Side-chain edits in a minibinder against a Synechococcus PKHD-type hydroxylase

The site on the PKHD-type hydroxylase Syncc9605_1577 from Synechococcus sp. poses a mixed chemical problem: a binder must cover proline, leucine and alanine surfaces while accommodating nearby arginines, aspartates and exposed backbone. All structures and binding outcomes here are computational predictions, not measurements.

Target sequence: MEFLTHSLLPLHEVCALQQRLSAPNLPWRDGRLTAGDQAALVKKNYQLDPNAELSLAISNCISTALTSDPLVKSFSLVRKVHSLLVSRSSAGESYGWHVDNPFSRNGRRDLSFTCFLSDEDSYEGGSLMIQTGGEDTKEFRLPPGQVVLYPSSTLHCVTPVLSGDRYVCVGWIESYVKAADDRSMLFNIDAGARGLLARHGRSDELDLIFQSYTNAVRRLSS

Starting 71-residue binder: SSKQELFDEIQELWEELLESVDDEQELRQVEYYFGYALEVYYMGEDDEETEDELEQVVDYFRSVLERLRRR

Modelled complex:
Amino acid sequence: MEFLTHSLLPLHEVCALQQRLSAPNLPWRDGRLTAGDQAALVKKNYQLDPNAELSLAISNCISTALTSDPLVKSFSLVRKVHSLLVSRSSAGESYGWHVDNPFSRNGRRDLSFTCFLSDEDSYEGGSLMIQTGGEDTKEFRLPPGQVVLYPSSTLHCVTPVLSGDRYVCVGWIESYVKAADDRSMLFNIDAGARGLLARHGRSDELDLIFQSYTNAVRRLSS
Amino acid sequence: SSKQELFDEIQELWEELLESVDDEQELRQVEYYFGYALEVYYMGEDDEETEDELEQVVDYFRSVLERLRRR
Repeated sequence: MEFLTHSLLPLHEVCALQQRLSAPNLPWRDGRLTAGDQAALVKKNYQLDPNAELSLAISNCISTALTSDPLVKSFSLVRKVHSLLVSRSSAGESYGWHVDNPFSRNGRRDLSFTCFLSDEDSYEGGSLMIQTGGEDTKEFRLPPGQVVLYPSSTLHCVTPVLSGDRYVCVGWIESYVKAADDRSMLFNIDAGARGLLARHGRSDELDLIFQSYTNAVRRLSS
Repeated sequence: SSKQELFDEIQELWEELLESVDDEQELRQVEYYFGYALEVYYMGEDDEETEDELEQVVDYFRSVLERLRRR
């Protein structure tokens, strides 16, 4: 599985965050301040000051959700979540095709995520596009509170916003397992085994699969 | 016990989700969570950590149902 979409935040939490994001006088900063040299050439948006009280609240909320959710943990093998930013894109703003830098001062960027915070009908355009296998692309304009996770090595962009304001929280995961292909294999084993468990109950065969999965994670992690 | 009460609720929500979810990928995620809940229930101790893990499944199942009802 090359990407994961998931309902991360309950609606009441998202609604509360949306109300705070609508407040006047929030400290929005030029989005290019957090882009690498090549990405800065194609990034046109704004970010909330990462030290602002609202940024810290959103970052804590989303980091806690990402590190406690069993499906996200299985897909990402998260060691830590870092460098979260609240981003705003308004009419005429976009982020061209790029890949993320492999490192930051806060850690490796093994997976990227985008948690959507705006109602779908509150803006037009502003789709996250990611390149998948075979040079196909996938489009994401998820409901508020939903997240997409994908390998940071993935080529991606945000199409121009045509109207309204697109609010998202983006950030990175440093994984226990660096290689995306290894994470994909491990996730498929775990998800497959849990699906069989849900449908058929425990078995000696599933016990062997889970034991082997645990040791495969141990072997492939760093 | 709270552990038993939480798992009973999970089973009720699971049954409703099987009747309500028609998207294959969403069904796989729901099945993942039920498999996780089964393991937590049978392997976990009767303590606060186990209850927290089961409550997380309850919250997830409720959120999926709420989203489906809004369609």

The binder meets the target through its second and third helices. Each round edits the parent sequence, meaning the best binder so far, and only improvements carry forward.

1. M43F+Q56Y alters both helices: M43 grazes target R202, and Q56 hydrogen-bonds to the backbone of target S68. The variant is predicted to bind about as well as the parent sequence. F43 rests against R202, while Y56 lies along target S68, D69 and P70 and hydrogen-bonds to D69. The added contact may merely offset the lost backbone bond.

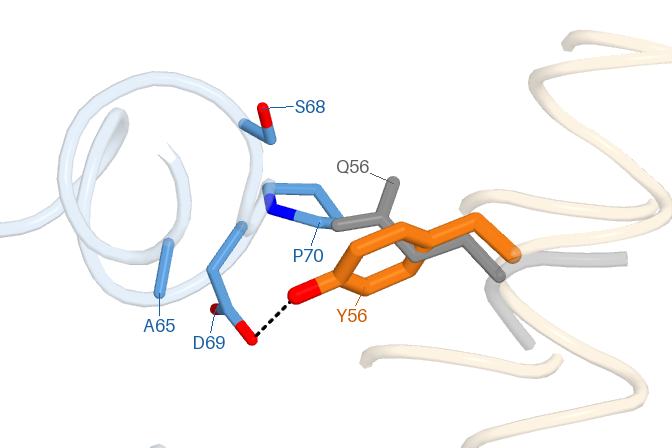
Q56Y near target S68, D69 and P70, with the old side chain gray, the new one orange and target residues blue. The close-ups each come from a single predicted structure, whose polar contacts are dashed; a bond that most other predictions lack is treated as absent in the text.

2. E66F replaces a helix 3 glutamate that only brushes target L11. Following the edit, the modeled complex shows essentially unchanged binding. F66 also barely reaches L11, so the ring probably buries little surface.

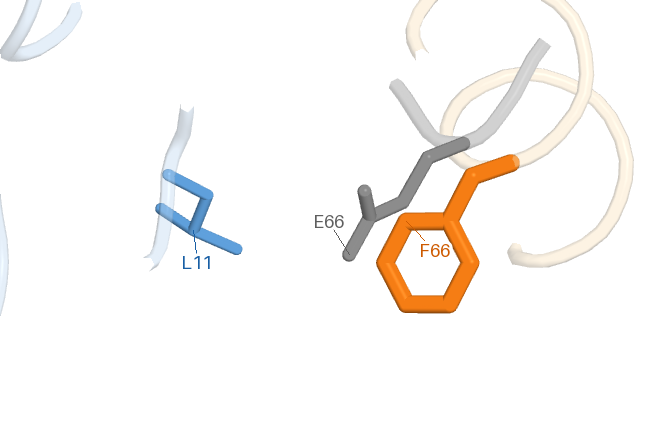
E66F beside target L11.

3. Y32Q+Y36E replaces two helix 2 tyrosines. Y32 sits among target P70, L71, S74, D190, A191 and R194, hydrogen-bonding to D190 and the P70 backbone, while Y36 contacts P70 and R194. When the pair is modeled, the complex is severely destabilized. No reliable binding geometry emerges, possibly because both rings are withdrawn from P70 and a charge is added nearby.

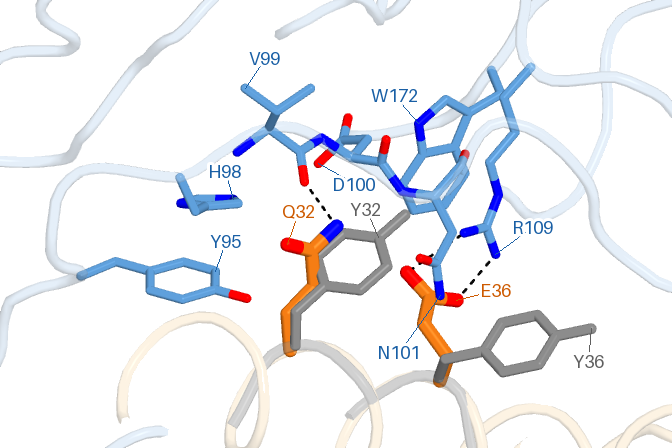
Y32Q+Y36E, with the old binder laid onto the new pose, near target Y95, H98, D100 and W172.

4. M43Q makes the helix 2 residue grazing target R202 polar. In predicted binding, it is neither a gain nor a loss. Q43 has no persistent partner, suggesting that the methionine contributes little.

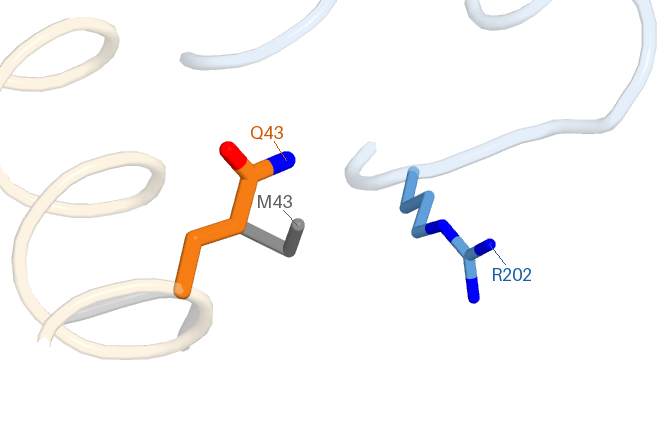
M43Q near target R202.

5. Q29I+Y32Q+R67N removes the Y32 ring, along with Q29, which hydrogen-bonds to the target's T5 backbone and touches L71, and R67, which skims target S7 and Q146. With these edits, computed binding appears unaffected. I29 keeps the L71 contact, Q32 touches only target A191, and N67 disengages. The contacts do not explain this tolerance, which suggests that Y32Q alone may not account for round 3.

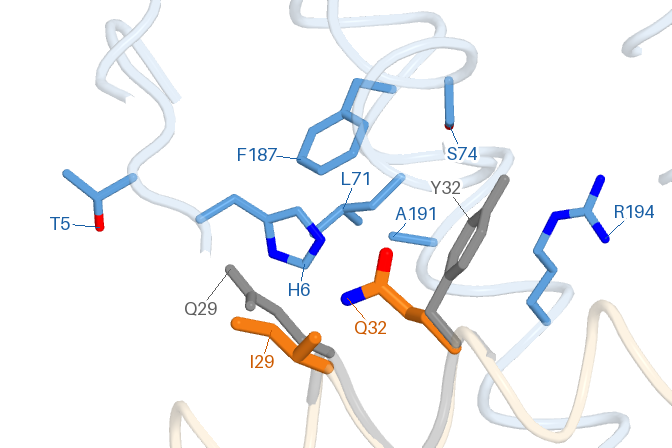
Y32Q and Q29I among target T5, L71, A191 and R194.

6. Y32I+Y33K+E39L replaces Y32 and two other helix 2 residues. Y33 hydrogen-bonds to target H6 and D69 and covers P70 and L71, while E39 forms a salt bridge with target R194. Predicted binding is greatly reduced, and the binder cannot be placed with confidence. Losing adjacent rings together with a charge pair is a plausible cause.

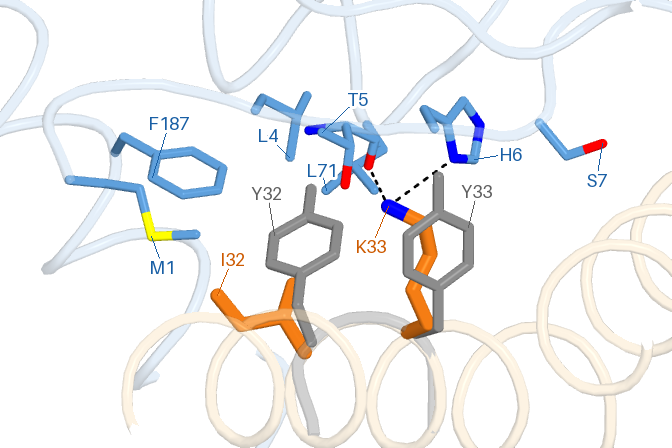
Y32I and Y33K, with the old binder laid onto the new pose, near target T5, H6 and L71.

7. Q29N+Q56Y replaces the glutamines bonded to the target backbone at T5 and S68. This variant is predicted to bind better and becomes the parent sequence. N29 retains the T5 bond and L71 contact, Y56 bonds to target D69 and touches P70, and binder R67 now engages the target's L9 backbone and L11. Since Q56Y brings no evident gain in round 1, the shorter amide at 29 may be what helps, though it is not tested alone.

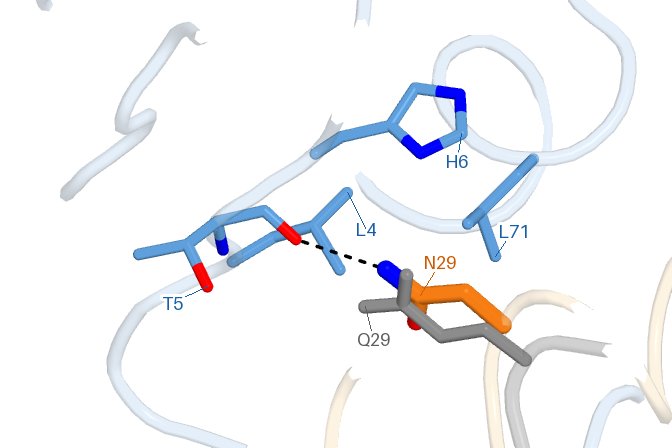
Q29N beside target T5, H6 and L71.

8. E31L+L38Y+M43D edits helix 2, where E31 forms a salt bridge with target R199, L38 contacts target L197, and M43 grazes R202. The modeled complex shows impaired binding. L31 lies against R199, Y38 spreads over target L197, G201 and R202, and D43 pairs with R202. The new salt bridge may not repay the lost one, but any of the edits could contribute.

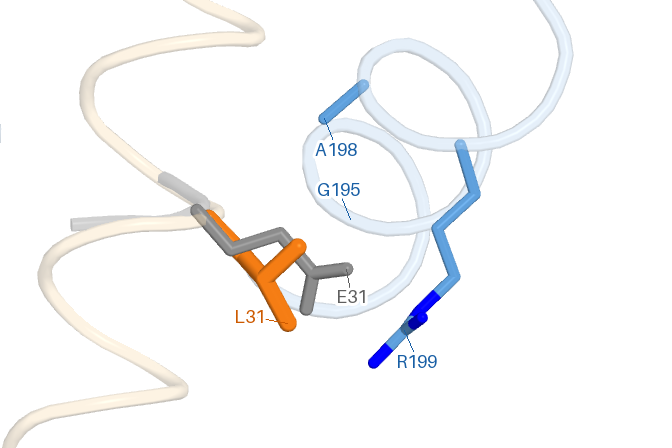
E31L near target A198 and R199.

9. R70W replaces a helix 3 arginine resting on target L11. When it is modeled, the complex is about as stable as before. W70 finds no lasting contact and binder R67 leaves L11, while binder R71 gains a salt bridge to target E120. These shifts may cancel.

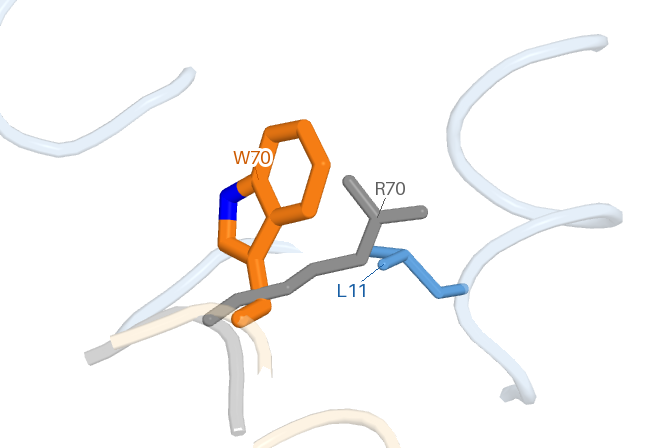
R70W near target L11.

10. E31W+Y36M+S63W changes E31, paired with target R199; Y36, against target P70; and S63, at the edge of target P10 and L11. In predicted binding, this is a step backward. W31 contacts target A198 and R199, M36 keeps P70, and W63 meets P10. The salt bridge disappears and binder Y32 no longer packs against P70, losses that the added bulk apparently cannot offset.

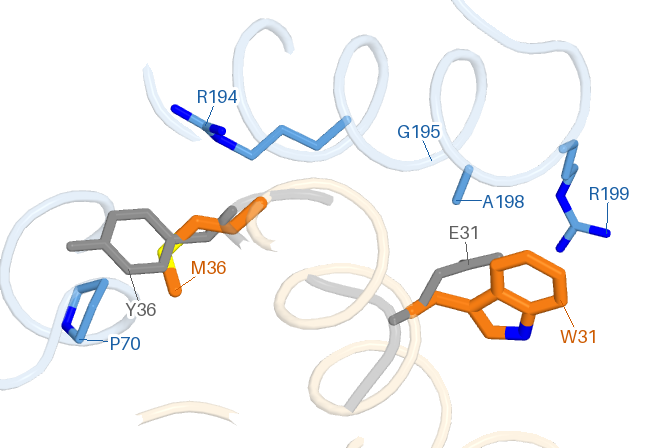
E31W and Y36M near target P70, R194, A198 and R199.

11. Q4E+M43F+S63D spans all three helices. Q4 has no stable target partner, while M43 grazes target R202 and S63 skims P10 and L11. Computed binding appears enhanced, and all three edits enter the parent sequence. E4 stays unengaged, F43 leans on R202, and D63 contacts P10 and hydrogen-bonds to the L11 backbone. A carboxylate suits an exposed backbone NH, making D63 a plausible but unisolated contributor.

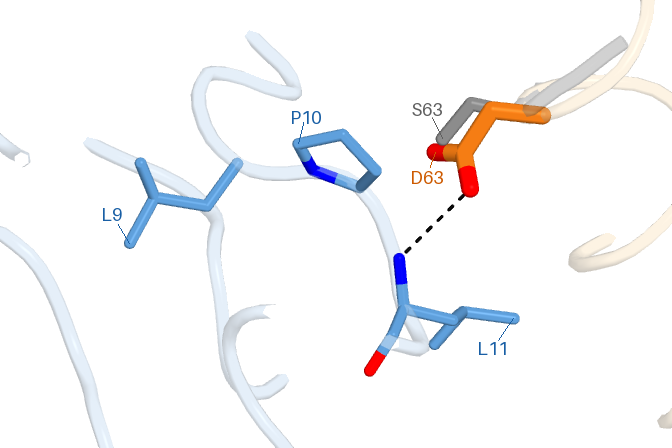
S63D beside target L9, P10 and L11.

12. N29H+E31L+Y32F alters three polar contacts: N29 to the target's T5 backbone, E31 to target R199, and Y32 to target D190, R194 and the P70 backbone. Following these edits, predicted binding is reduced. H29 still touches L71, L31 meets A198 and R199, and F32 keeps most of the ring's packing, but their hydrogen bonds and salt bridge are gone. Packing alone seems an inadequate substitute here.

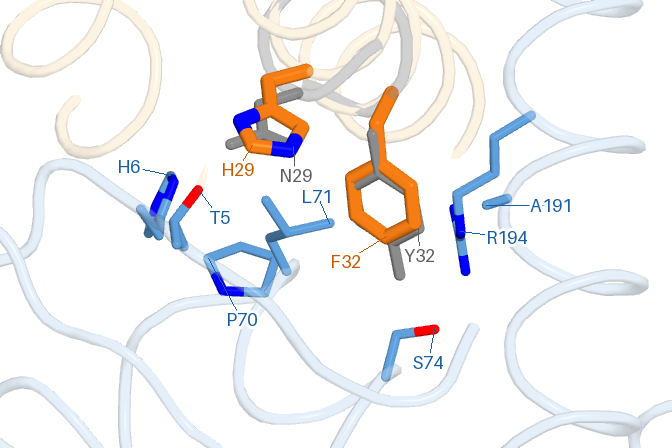
Y32F and N29H among target T5, P70, L71 and R194.

13. Y56Q restores the original helix 3 residue, removing a tyrosine that bonds to target D69 and touches P70. The variant is predicted to bind better and becomes the parent sequence. Q56 regains the target's S68 backbone, although binder Y33 loses its bond to target H6. A flexible amide may fit this spot better than a ring, implying that Y56 is perhaps only a passenger in round 7.

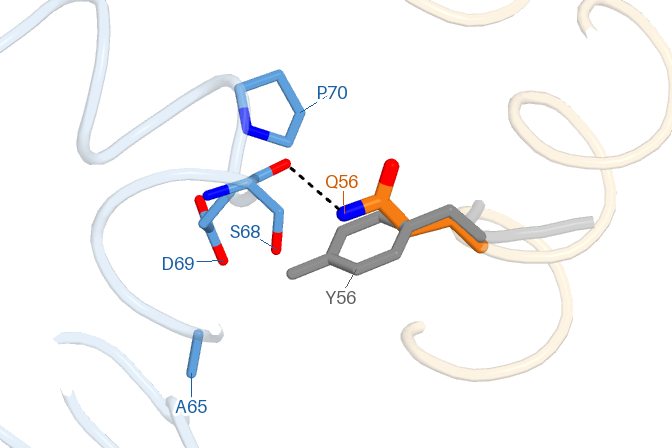
Y56Q near target S68, D69 and P70.

14. E31L, now alone, removes the carboxylate paired with target R199. The modeled complex shows slightly impaired binding. L31 contacts R199 without complementing its charge. The salt bridge therefore seems modestly useful, and its loss probably explains only part of rounds 8 and 12.

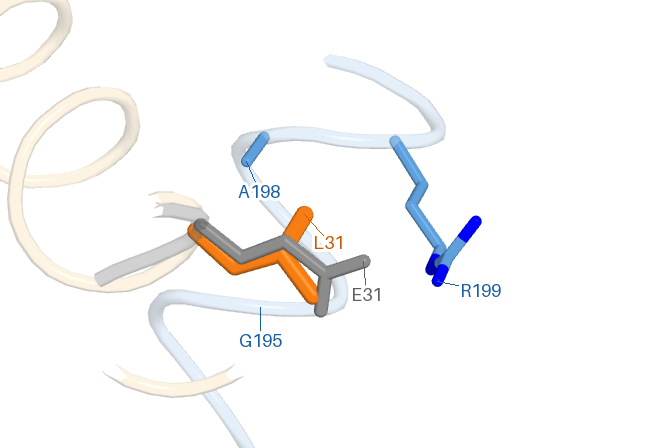
E31L beside target G195, A198 and R199.

15. F43W enlarges the ring lying against target R202. When it is modeled, the complex is essentially unaffected. W43 contacts the same arginine, so the extra ring surface apparently adds little.

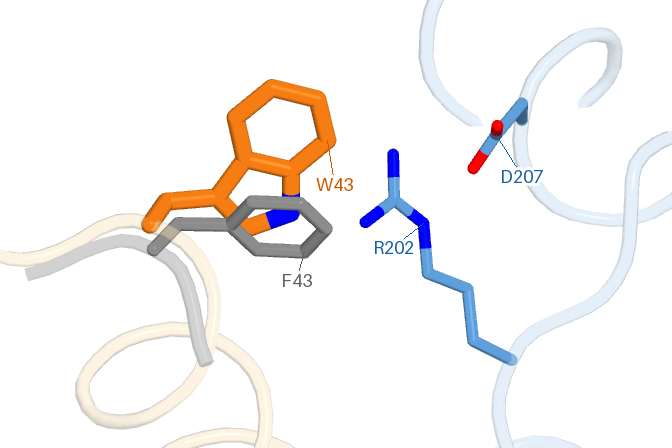
F43W near target R202 and D207.

16. E31L+L38K removes the partner of target R199 and the leucine covering target L197 and A198. In predicted binding, the pair is neither a gain nor a loss. L31 touches R199, while K38 keeps both packing contacts and hydrogen-bonds to the L197 and A198 backbone. Lysine suits carbonyls near a helix end, which may offset the small cost of E31L.

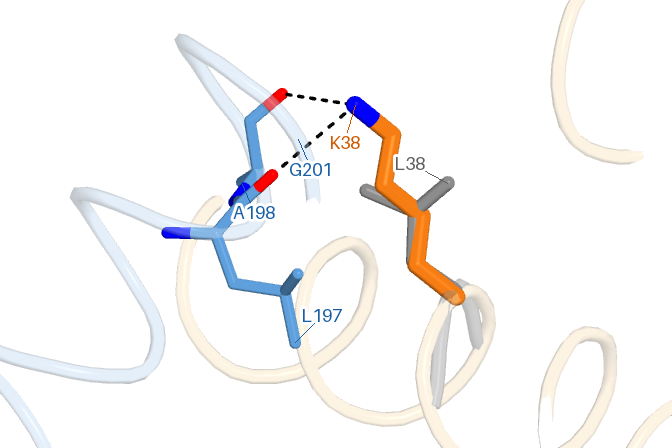
L38K beside target L197, A198 and G201.

The best design comes from round 13, carries Q4E+Q29N+M43F+S63D, and is predicted to bind far better than the start, with a confidently modeled interface.

Final sequence: SSKEELFDEIQELWEELLESVDDEQELRNVEYYFGYALEVYYFGEDDEETEDELEQVVDYFRDVLERLRRR

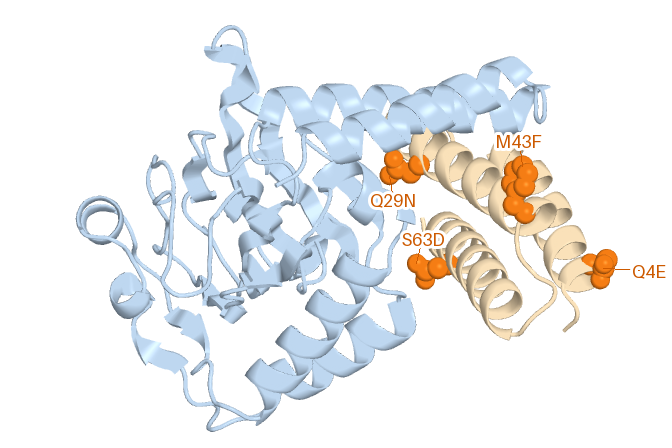
The final complex, with the target pale blue, the binder pale orange and side chains that differ from the start as orange spheres.

The predictions favor an aromatic center on helix 2, with binder Y32, Y33 and Y36 covering the target's P70 and L71 patch. Around it, they favor compact polar groups that reach target backbone: asparagine at 29 for T5, glutamine rather than tyrosine at 56 for S68, and aspartate at 63 for L11. Glutamates at 31 and 39 complement target R199 and R194, although only 31 is tested alone. Binder position 38 accepts leucine or, alongside E31L, lysine, and position 43 accepts phenylalanine or tryptophan. Aromatics at 66 and 70 bring no predicted benefit. The changes to avoid are replacing two central tyrosines together and trading hydrogen bonds or salt bridges for hydrophobic bulk alone.